Q: The target is a YhcH/YjgK/YiaL family protein from a Planctomycetota bacterium.

Target sequence: MILSTLADAHRSAGLHPLFPTVFAWLAAPPALPDGRHALAGDQLAVIVESGVTLPRSAKRLESHRRFIDIQVAVAGGEVMDWAPLAGLAEHTPYHAERDVGFWHDPSNLASVQVRPGWFTIFWPEDAHRPGLHLGSDPAAYRKLVFKIAI

Starting minibinder: SELAEDLKKGMKEIRQIPNKEEKLKRFGELLDKLAKKYPDEVPEIVNDGSDKPKDAAEIFELMVEFYQEIQESR

A model of the two together, with the target as the first chain:
């Protein structure tokens, strides 16, 4: 997994053939409504999400098999939990149509805060739980979730 | 669904609280309580960002609308 800022995005651009396209798009993002938008056929999409943070008890660690996530904070903030996928106990089997599986929490996991202008990158080996409260109170956020084909 | 009914009931109770900061605190507590009461439903509803089933999308939107209602309260 990667946590970085848009100012340093060039350091991540070489990790996938479509990452330069994602970061170029972010330099001049068009105004888009909430929802999923194809950017390059079935290989690249962006999801525009305006939501409210949730307690950790309301979410499970999730993983994806077909796509890489680049999650970019636009407004508000969130906490994301992370753990390596290897060795996690399966909670919900992988669902091919949704490209998602869910996992029980391990004894140890990492947590990071993500602020506007920061981004995370999650590969299929990165189990993650985004959209959590910074404290105990719900807060609004807006973010971009890029789905990049493996 | 029982989850949607419990969520709406909790929201109705929270509306009676005059203090905005206390409303937000109680909303967070409501979400935590419902996640524990419905451990197989709430995580499925809220973890699927872009491709939410229609019922899950409706519950997610209720949460967003209620947050906005709290922020606009007097």
């Amino acid at each position: 997994m990667i946590l970085s800022t848009l100012a340093d995005a060039h350091r991540s651009a070489g990790l996938h053939p479509l990452f330069p396209t994602v970061f170029a798009w972010l330099a001049a993002p068009p105004a888009l409504p909430d929802g999923r938008h194809a950017l390059a056929g079935d290989q690249l999409a962006v999801i525009v999400e305006s939501g409210v943070t949730l307690p950790r008890s309301a979410k499970r660690l999730e993983s994806h098999r077909r796509f890489i996530d680049i999650q970019v904070a636009v407004a508000g903030g969130e906490v994301m939990d992370w753990a390596p996928l290897a060795g996690l106990a399966e909670h919900t089997p992988y669902h091919a149509e949704r490209d998602v599986g869910f996992w029980h929490d391990p004894s140890n996991l990492a947590s990071v805060q993500v602020r506007p202008g920061w981004f995370t990158i999650f590969w299929p080996e990165d189990a993650h739980r985004p959209g959590l409260h910074l404290g105990s109170d719900p807060a609004a956020y807006r973010k971009l979730v890029f789905k990049i084909a493996i | 669904s029982e989850l949607a009914e419990d969520l709406k009931k909790g929201m109705k109770e929270i509306r009676q609280i005059p203090n905005k900061e206390e409303k937000l605190k109680r909303f967070g507590e409501l979400l935590d309580k419902l996640a524990k009461k419905y451990p197989d439903e709430v995580p499925e509803i809220v973890n699927d960002g872009s491709d939410k089933p229609k019922d899950a999308a409706e519950i997610f939107e209720l949460m967003v609308e209620f947050y906005q209602e709290i922020q606009e309260s007097r």

A: The structures are modeled, so every effect on binding is a prediction rather than a measurement.

Q: The first step is P43->Q and S50->E. Binder P43 rests against target A58 and R60, and S50 against target I47. What happens?

A: Predicted affinity increases greatly, and this design becomes the template. Q43, in helix 3, hydrogen-bonds to target R60 and T92 and lies against F102. E50, in the following loop, forms a salt bridge with target R36 and backbone hydrogen bonds with R98. Both plausibly suit this arginine-rich surface, though their contributions cannot be separated.

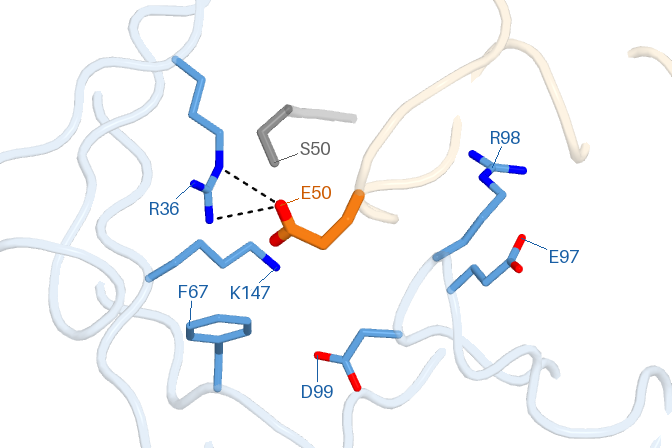
S50->E near target R36 and R98, with the old binder laid onto the new pose, the old side chain gray, the new one orange and target residues blue. Only one of the repeated predictions is pictured each time, with dashes for its possible hydrogen bonds; the text follows the consensus of the predictions, so the two can differ.

Q: What about V46->Y with D48->S? V46 contacts target L54 and K59, while D48 hydrogen-bonds to target Q71 amid several acidic residues.

A: The pair comes out behind in the prediction. Y46 reaches target Y141 and the V52 backbone, and S48 hydrogen-bonds to target E62. The Q71 bond is gone, but so is the crowding of like charges, so the contacts offer no clear explanation.

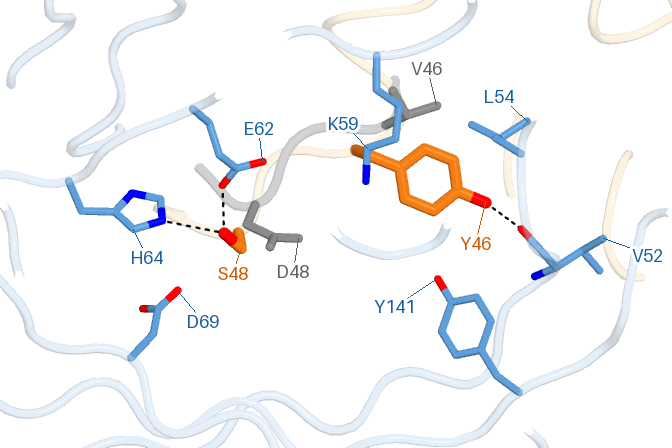
V46->Y and D48->S with target V52, L54, K59, E62 and Y141.

Q: L31 in helix 2 touches target P55, and Q43 bonds to target R60 and T92. How do L31->H and Q43->S fare?

A: Predicted binding is much weaker. No reliable pose emerges, so the new contacts are unknown. Serine may be too short to replace glutamine, and histidine may suit the proline less than leucine does.

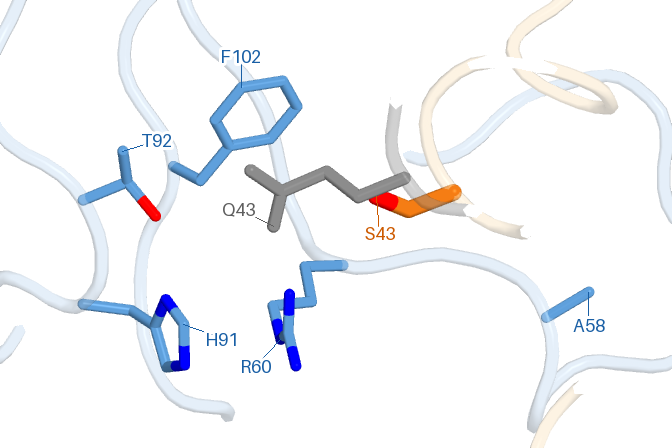
Q43->S laid onto the earlier design's pose, near target R60, T92 and F102.

Q: And G28->I with L31->W? G28 only grazes target P138, and L31 sits against target P55.

A: This variant falls far behind in the prediction. I28 contacts target P55 and P138, while W31 moves to target L54. Binder D32 and V42 lose their packing, suggesting that the added bulk disturbs how the helices sit.

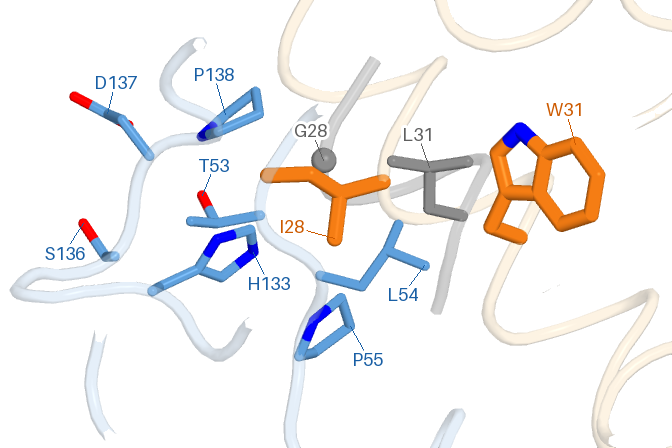
G28->I and L31->W with target L54, P55 and P138.

Q: Suppose G28->A, at that light contact with target P138, comes with Q43->R, at the bonds to target R60 and T92?

A: Predicted affinity decreases sharply, and the binder cannot be placed with confidence. An arginine facing target R60 could be repelled, but that is an inference from chemistry alone.

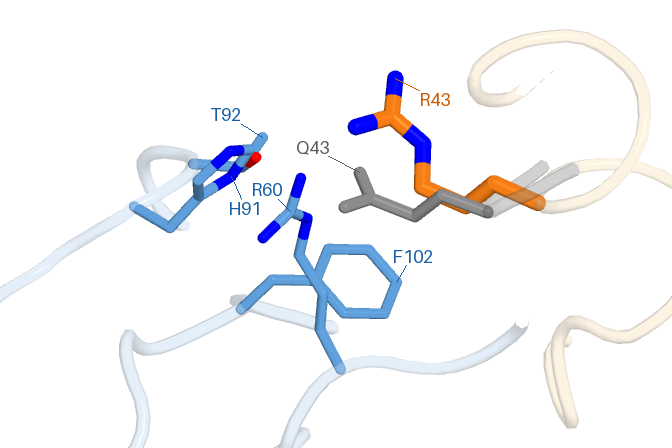
Q43->R with target R60, H91, T92 and F102.

Q: E50 engages target R36 and R98, while binder P53 just brushes R98. What follows from E50->F and P53->Q?

A: Predicted binding is weaker. F50 lies against target R98 without the salt bridge or backbone hydrogen bonds, and Q53 remains marginal. Losing those polar links is the likely cost.

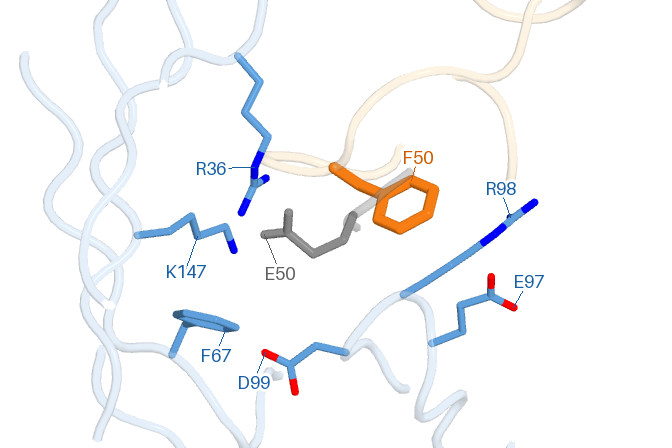
E50->F with target R36, F67 and R98.

Q: What do P39->Y and G49->I do? P39 skims target R60, and G49 skims target E62, H64, R98 and V100.

A: They bring a large decrease in predicted affinity. Y39 hydrogen-bonds to target R60, but binder Q43 loses its bonds to R60 and T92, and I49 finds no lasting contact. Tyrosine may displace the glutamine, or the loop may need glycine's flexibility.

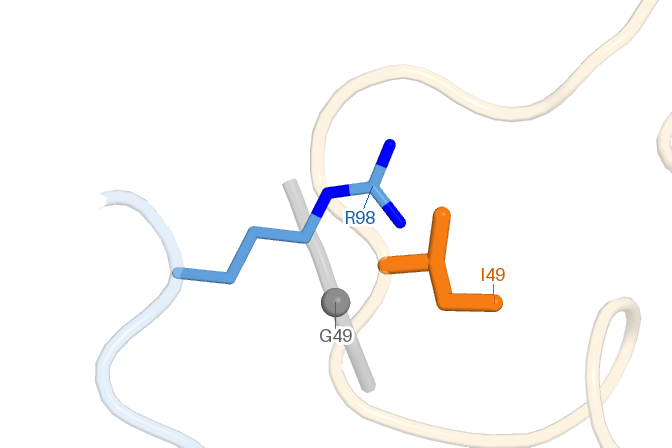
G49->I near target R98, with the old binder laid onto the new pose.

Q: Q43->N shortens the amide that bonds to target R60 and T92, and K52->D changes a residue at the fringe of target R98. How does that compare?

A: The prediction puts it behind the template. N43 still contacts target R60 and F102, but bonds to the R60 backbone and misses T92. D52 has no stable partner. Glutamine's extra reach may matter, although the charge reversal could also contribute.

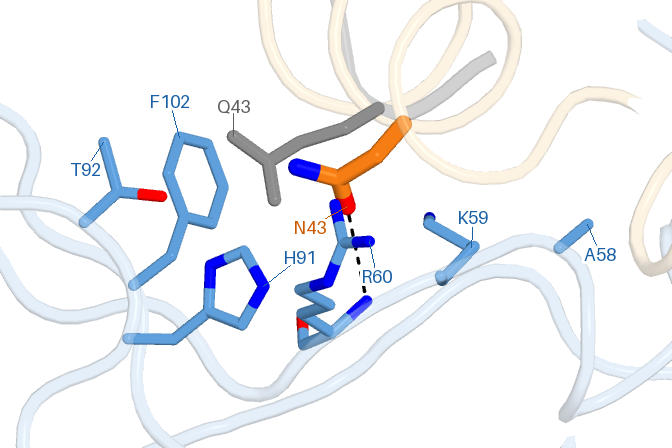
Q43->N with target R60, T92 and F102.

Q: Binder N47 hydrogen-bonds to target R98 and, like Q43, touches target F102. What about Q43->A with N47->D?

A: Predicted affinity decreases. A43 hardly reaches the target. D47 forms a salt bridge with target R98, but binder E44 loses its own, so that exchange probably does little to repay the missing glutamine bonds.

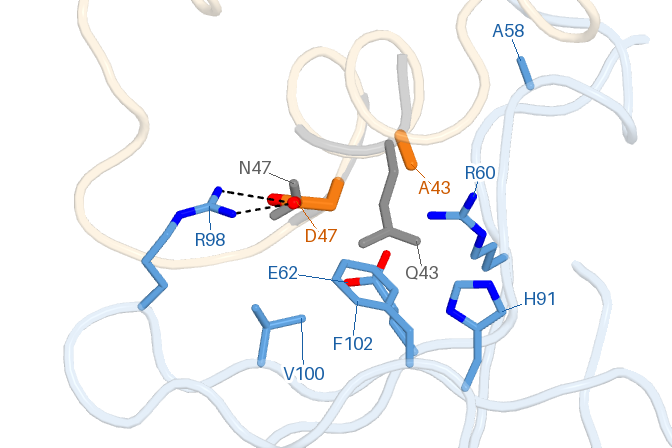
Q43->A and N47->D with target R60, R98 and F102.

Q: A35 sits against target S57 and A58, and D51 lightly touches target E97 and R98. How do A35->L and D51->A turn out?

A: Much weaker binding is predicted. L35 contacts target L54 and A58, A51 stays peripheral, and binder L31 and V42 lose their packing. The larger leucine may wedge apart a close fit.

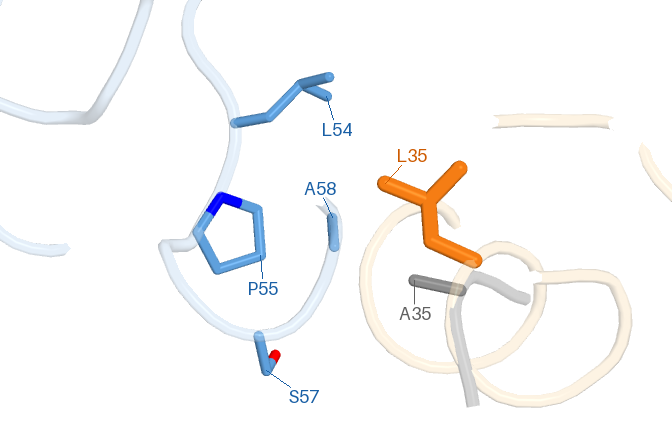
A35->L with target L54, P55, S57 and A58.

Q: What if K36->E accompanies Q43->R? K36 leans on target S57, and Q43 bonds to target R60 and T92.

A: The design comes out far behind in the prediction, with no trustworthy pose. Arginine at binder position 43 gives this result alongside two different substitutions, which makes it the main suspect.

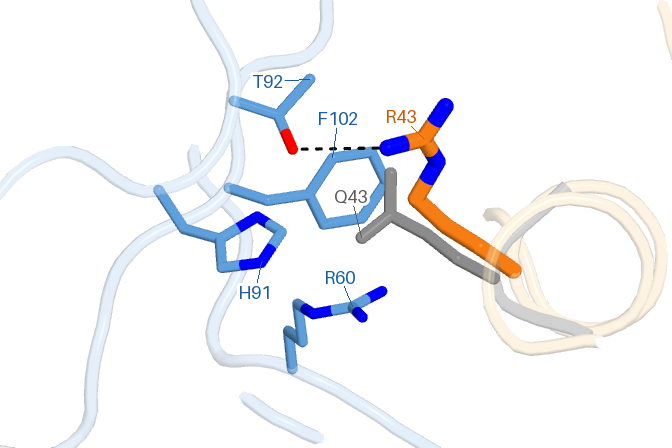
Q43->R beside target R60, H91, T92 and F102.

Q: And Q43->V with V64->T? Besides its hydrogen bonds, Q43 touches target R60 and F102, while V64 in helix 4 covers target G51 and V52.

A: Predicted affinity decreases steeply. V43 keeps the packing but cannot make the side-chain hydrogen bonds, and T64 scarcely meets the target strand. Binder D40 also loses its salt bridge to target R60. Either substitution could be responsible.

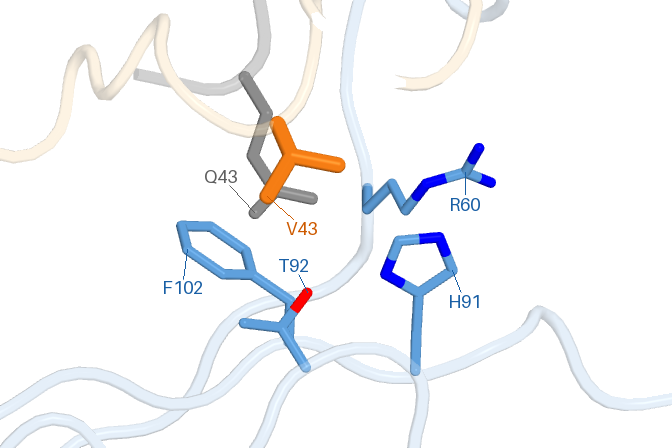
Q43->V with target R60, T92 and F102.

Q: Q43->E puts an acid where glutamine meets target R60 and T92, and M63->I alters a faint contact with target V52. What is the result?

A: Binding is weaker in the prediction. E43 gains a salt bridge to target R60 but loses T92 and F102, while I63 settles against target V52. Charge pairing apparently does not replace glutamine's wider set of contacts.

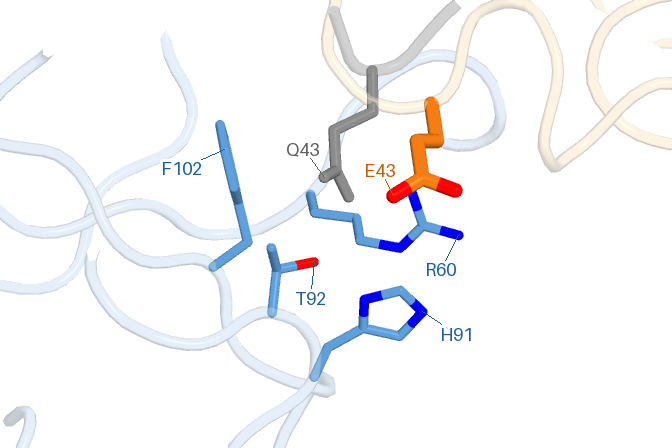
Q43->E with target R60, T92 and F102.

Q: F27 rests on target P138, and E50 links target R36 and R98. How about F27->W and E50->D?

A: Predicted binding is far weaker. W27 still touches target P138, and D50 keeps the salt bridge to target R36, but the R98 bonds disappear. Aspartate may be too short to serve both arginines, though tryptophan's bulk could also hurt.

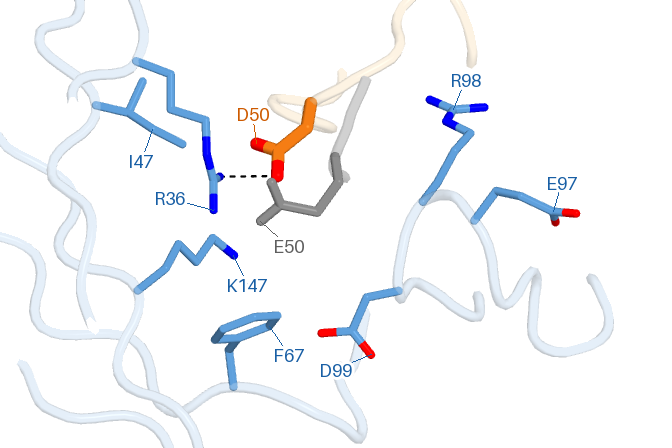
E50->D with target R36, I47 and R98.

Q: What happens with I17->A and L24->N? I17 has no consistent target contact, and L24 only brushes target D137 and P138.

A: This pair comes out ahead in the prediction and becomes the template. N24, in helix 2, rests on target P138 and hydrogen-bonds to its backbone, while A17 still has no consistent contact. The new bond is the likelier cause, although an indirect effect of A17 remains possible.

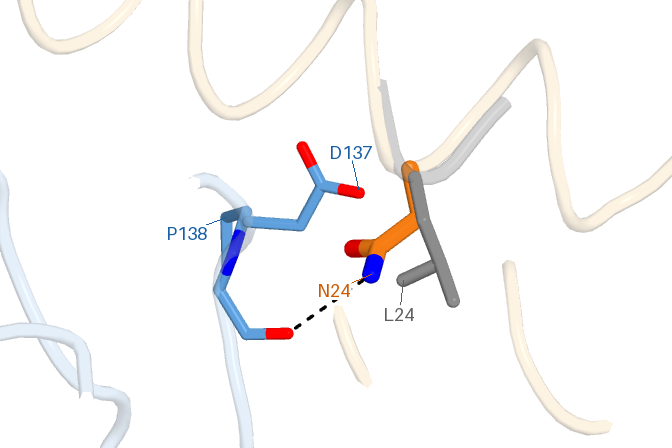
L24->N with target D137 and P138.

Q: On that template, K36 touches target S57, and Q43 bonds to target R60 and T92. What do K36->H and Q43->K give?

A: Predicted affinity decreases greatly. H36 nearly loses target S57. K43 lies along target A58, K59 and R60 without glutamine's hydrogen bonds, and its positive charge sits close to R60, where repulsion probably adds to the loss.

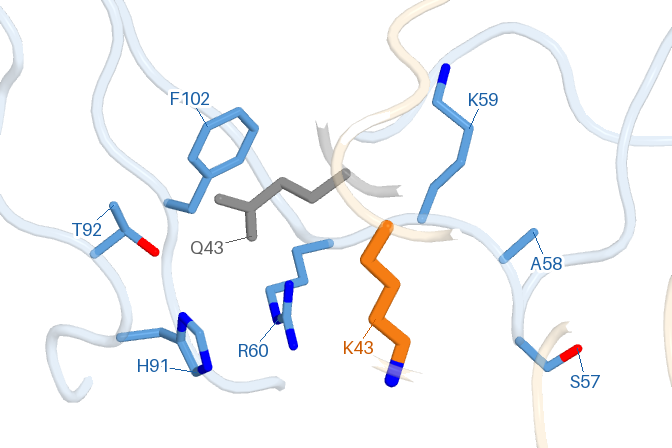
Q43->K with target A58, K59 and R60.

Q: N24 bonds to the backbone of target P138, and E50 holds target R36 and R98. What about N24->S with E50->A?

A: The variant lands far behind in the prediction. S24 only grazes target D137 and P138, and A50 only target I47. Both side chains seem too small to sustain the earlier links.

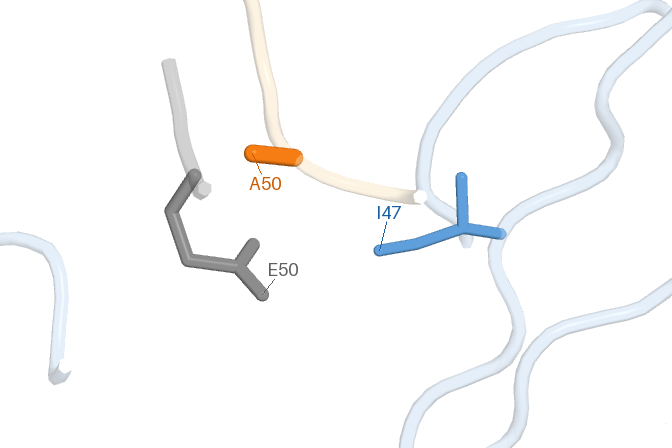
E50->A near target I47, with the old binder laid onto the new pose.

Q: E44 forms a salt bridge with target R98, and D48 sits near target E49 and E62. How do E44->N and D48->T compare?

A: Predicted binding is weaker, so the template stays. N44 makes only a hydrogen bond to target R98, T48 touches target K143, and binder E50 loses its bridge to target R36. The lost charge pairs may outweigh any relief from repulsion.

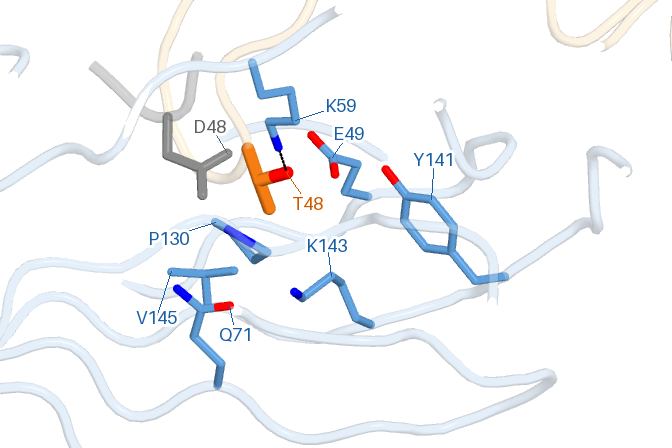
D48->T with target E49, Q71 and K143.

Q: Which design is best overall?

A: The one carrying I17->A, L24->N, P43->Q and S50->E. Its predicted binding is far stronger than the starting design's, and its interface is modeled with confidence.

Final sequence: SELAEDLKKGMKEIRQAPNKEEKNKRFGELLDKLAKKYPDEVQEIVNDGEDKPKDAAEIFELMVEFYQEIQESR

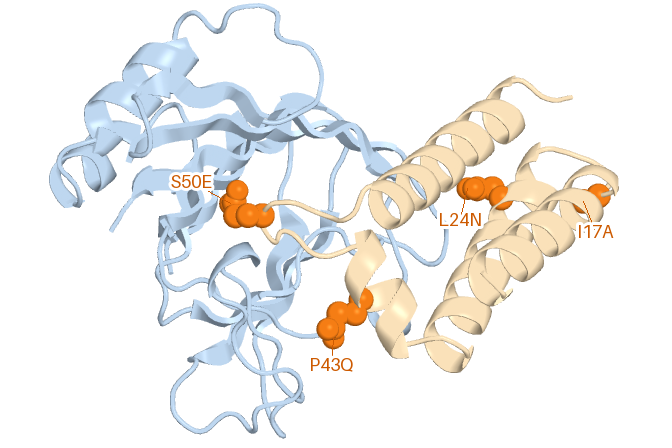
The whole final complex, with the target pale blue, the binder pale orange and side chains that differ from the start as orange spheres.

Q: What does this target want from a binder?

A: The predictions favor polar side chains of suitable length facing its arginines: glutamine at binder position 43 for target R60, T92 and F102, and glutamate at 50 for target R36 and R98. Acids at binder positions 40 and 44 add salt bridges to target R60 and R98, and asparagine at 24 reaches the backbone of target P138.

Around these, the favored design keeps close nonpolar packing. Binder L31, A35, V42 and V46 line the target loop from L54 to K59, while binder F27, F60, V64 and Y67 cover target G51, V52 and P138 to A140.

The predictions disfavor positive charge or shorter side chains at binder position 43, giving up the acids at 44, 48 or 50, and extra bulk at 28, 31, 35, 39, 46 or 49. Because the substitutions come in pairs, these are inferences, best supported at positions 43 and 50, where every replacement of the glutamine or glutamate belongs to a design with weaker predicted binding.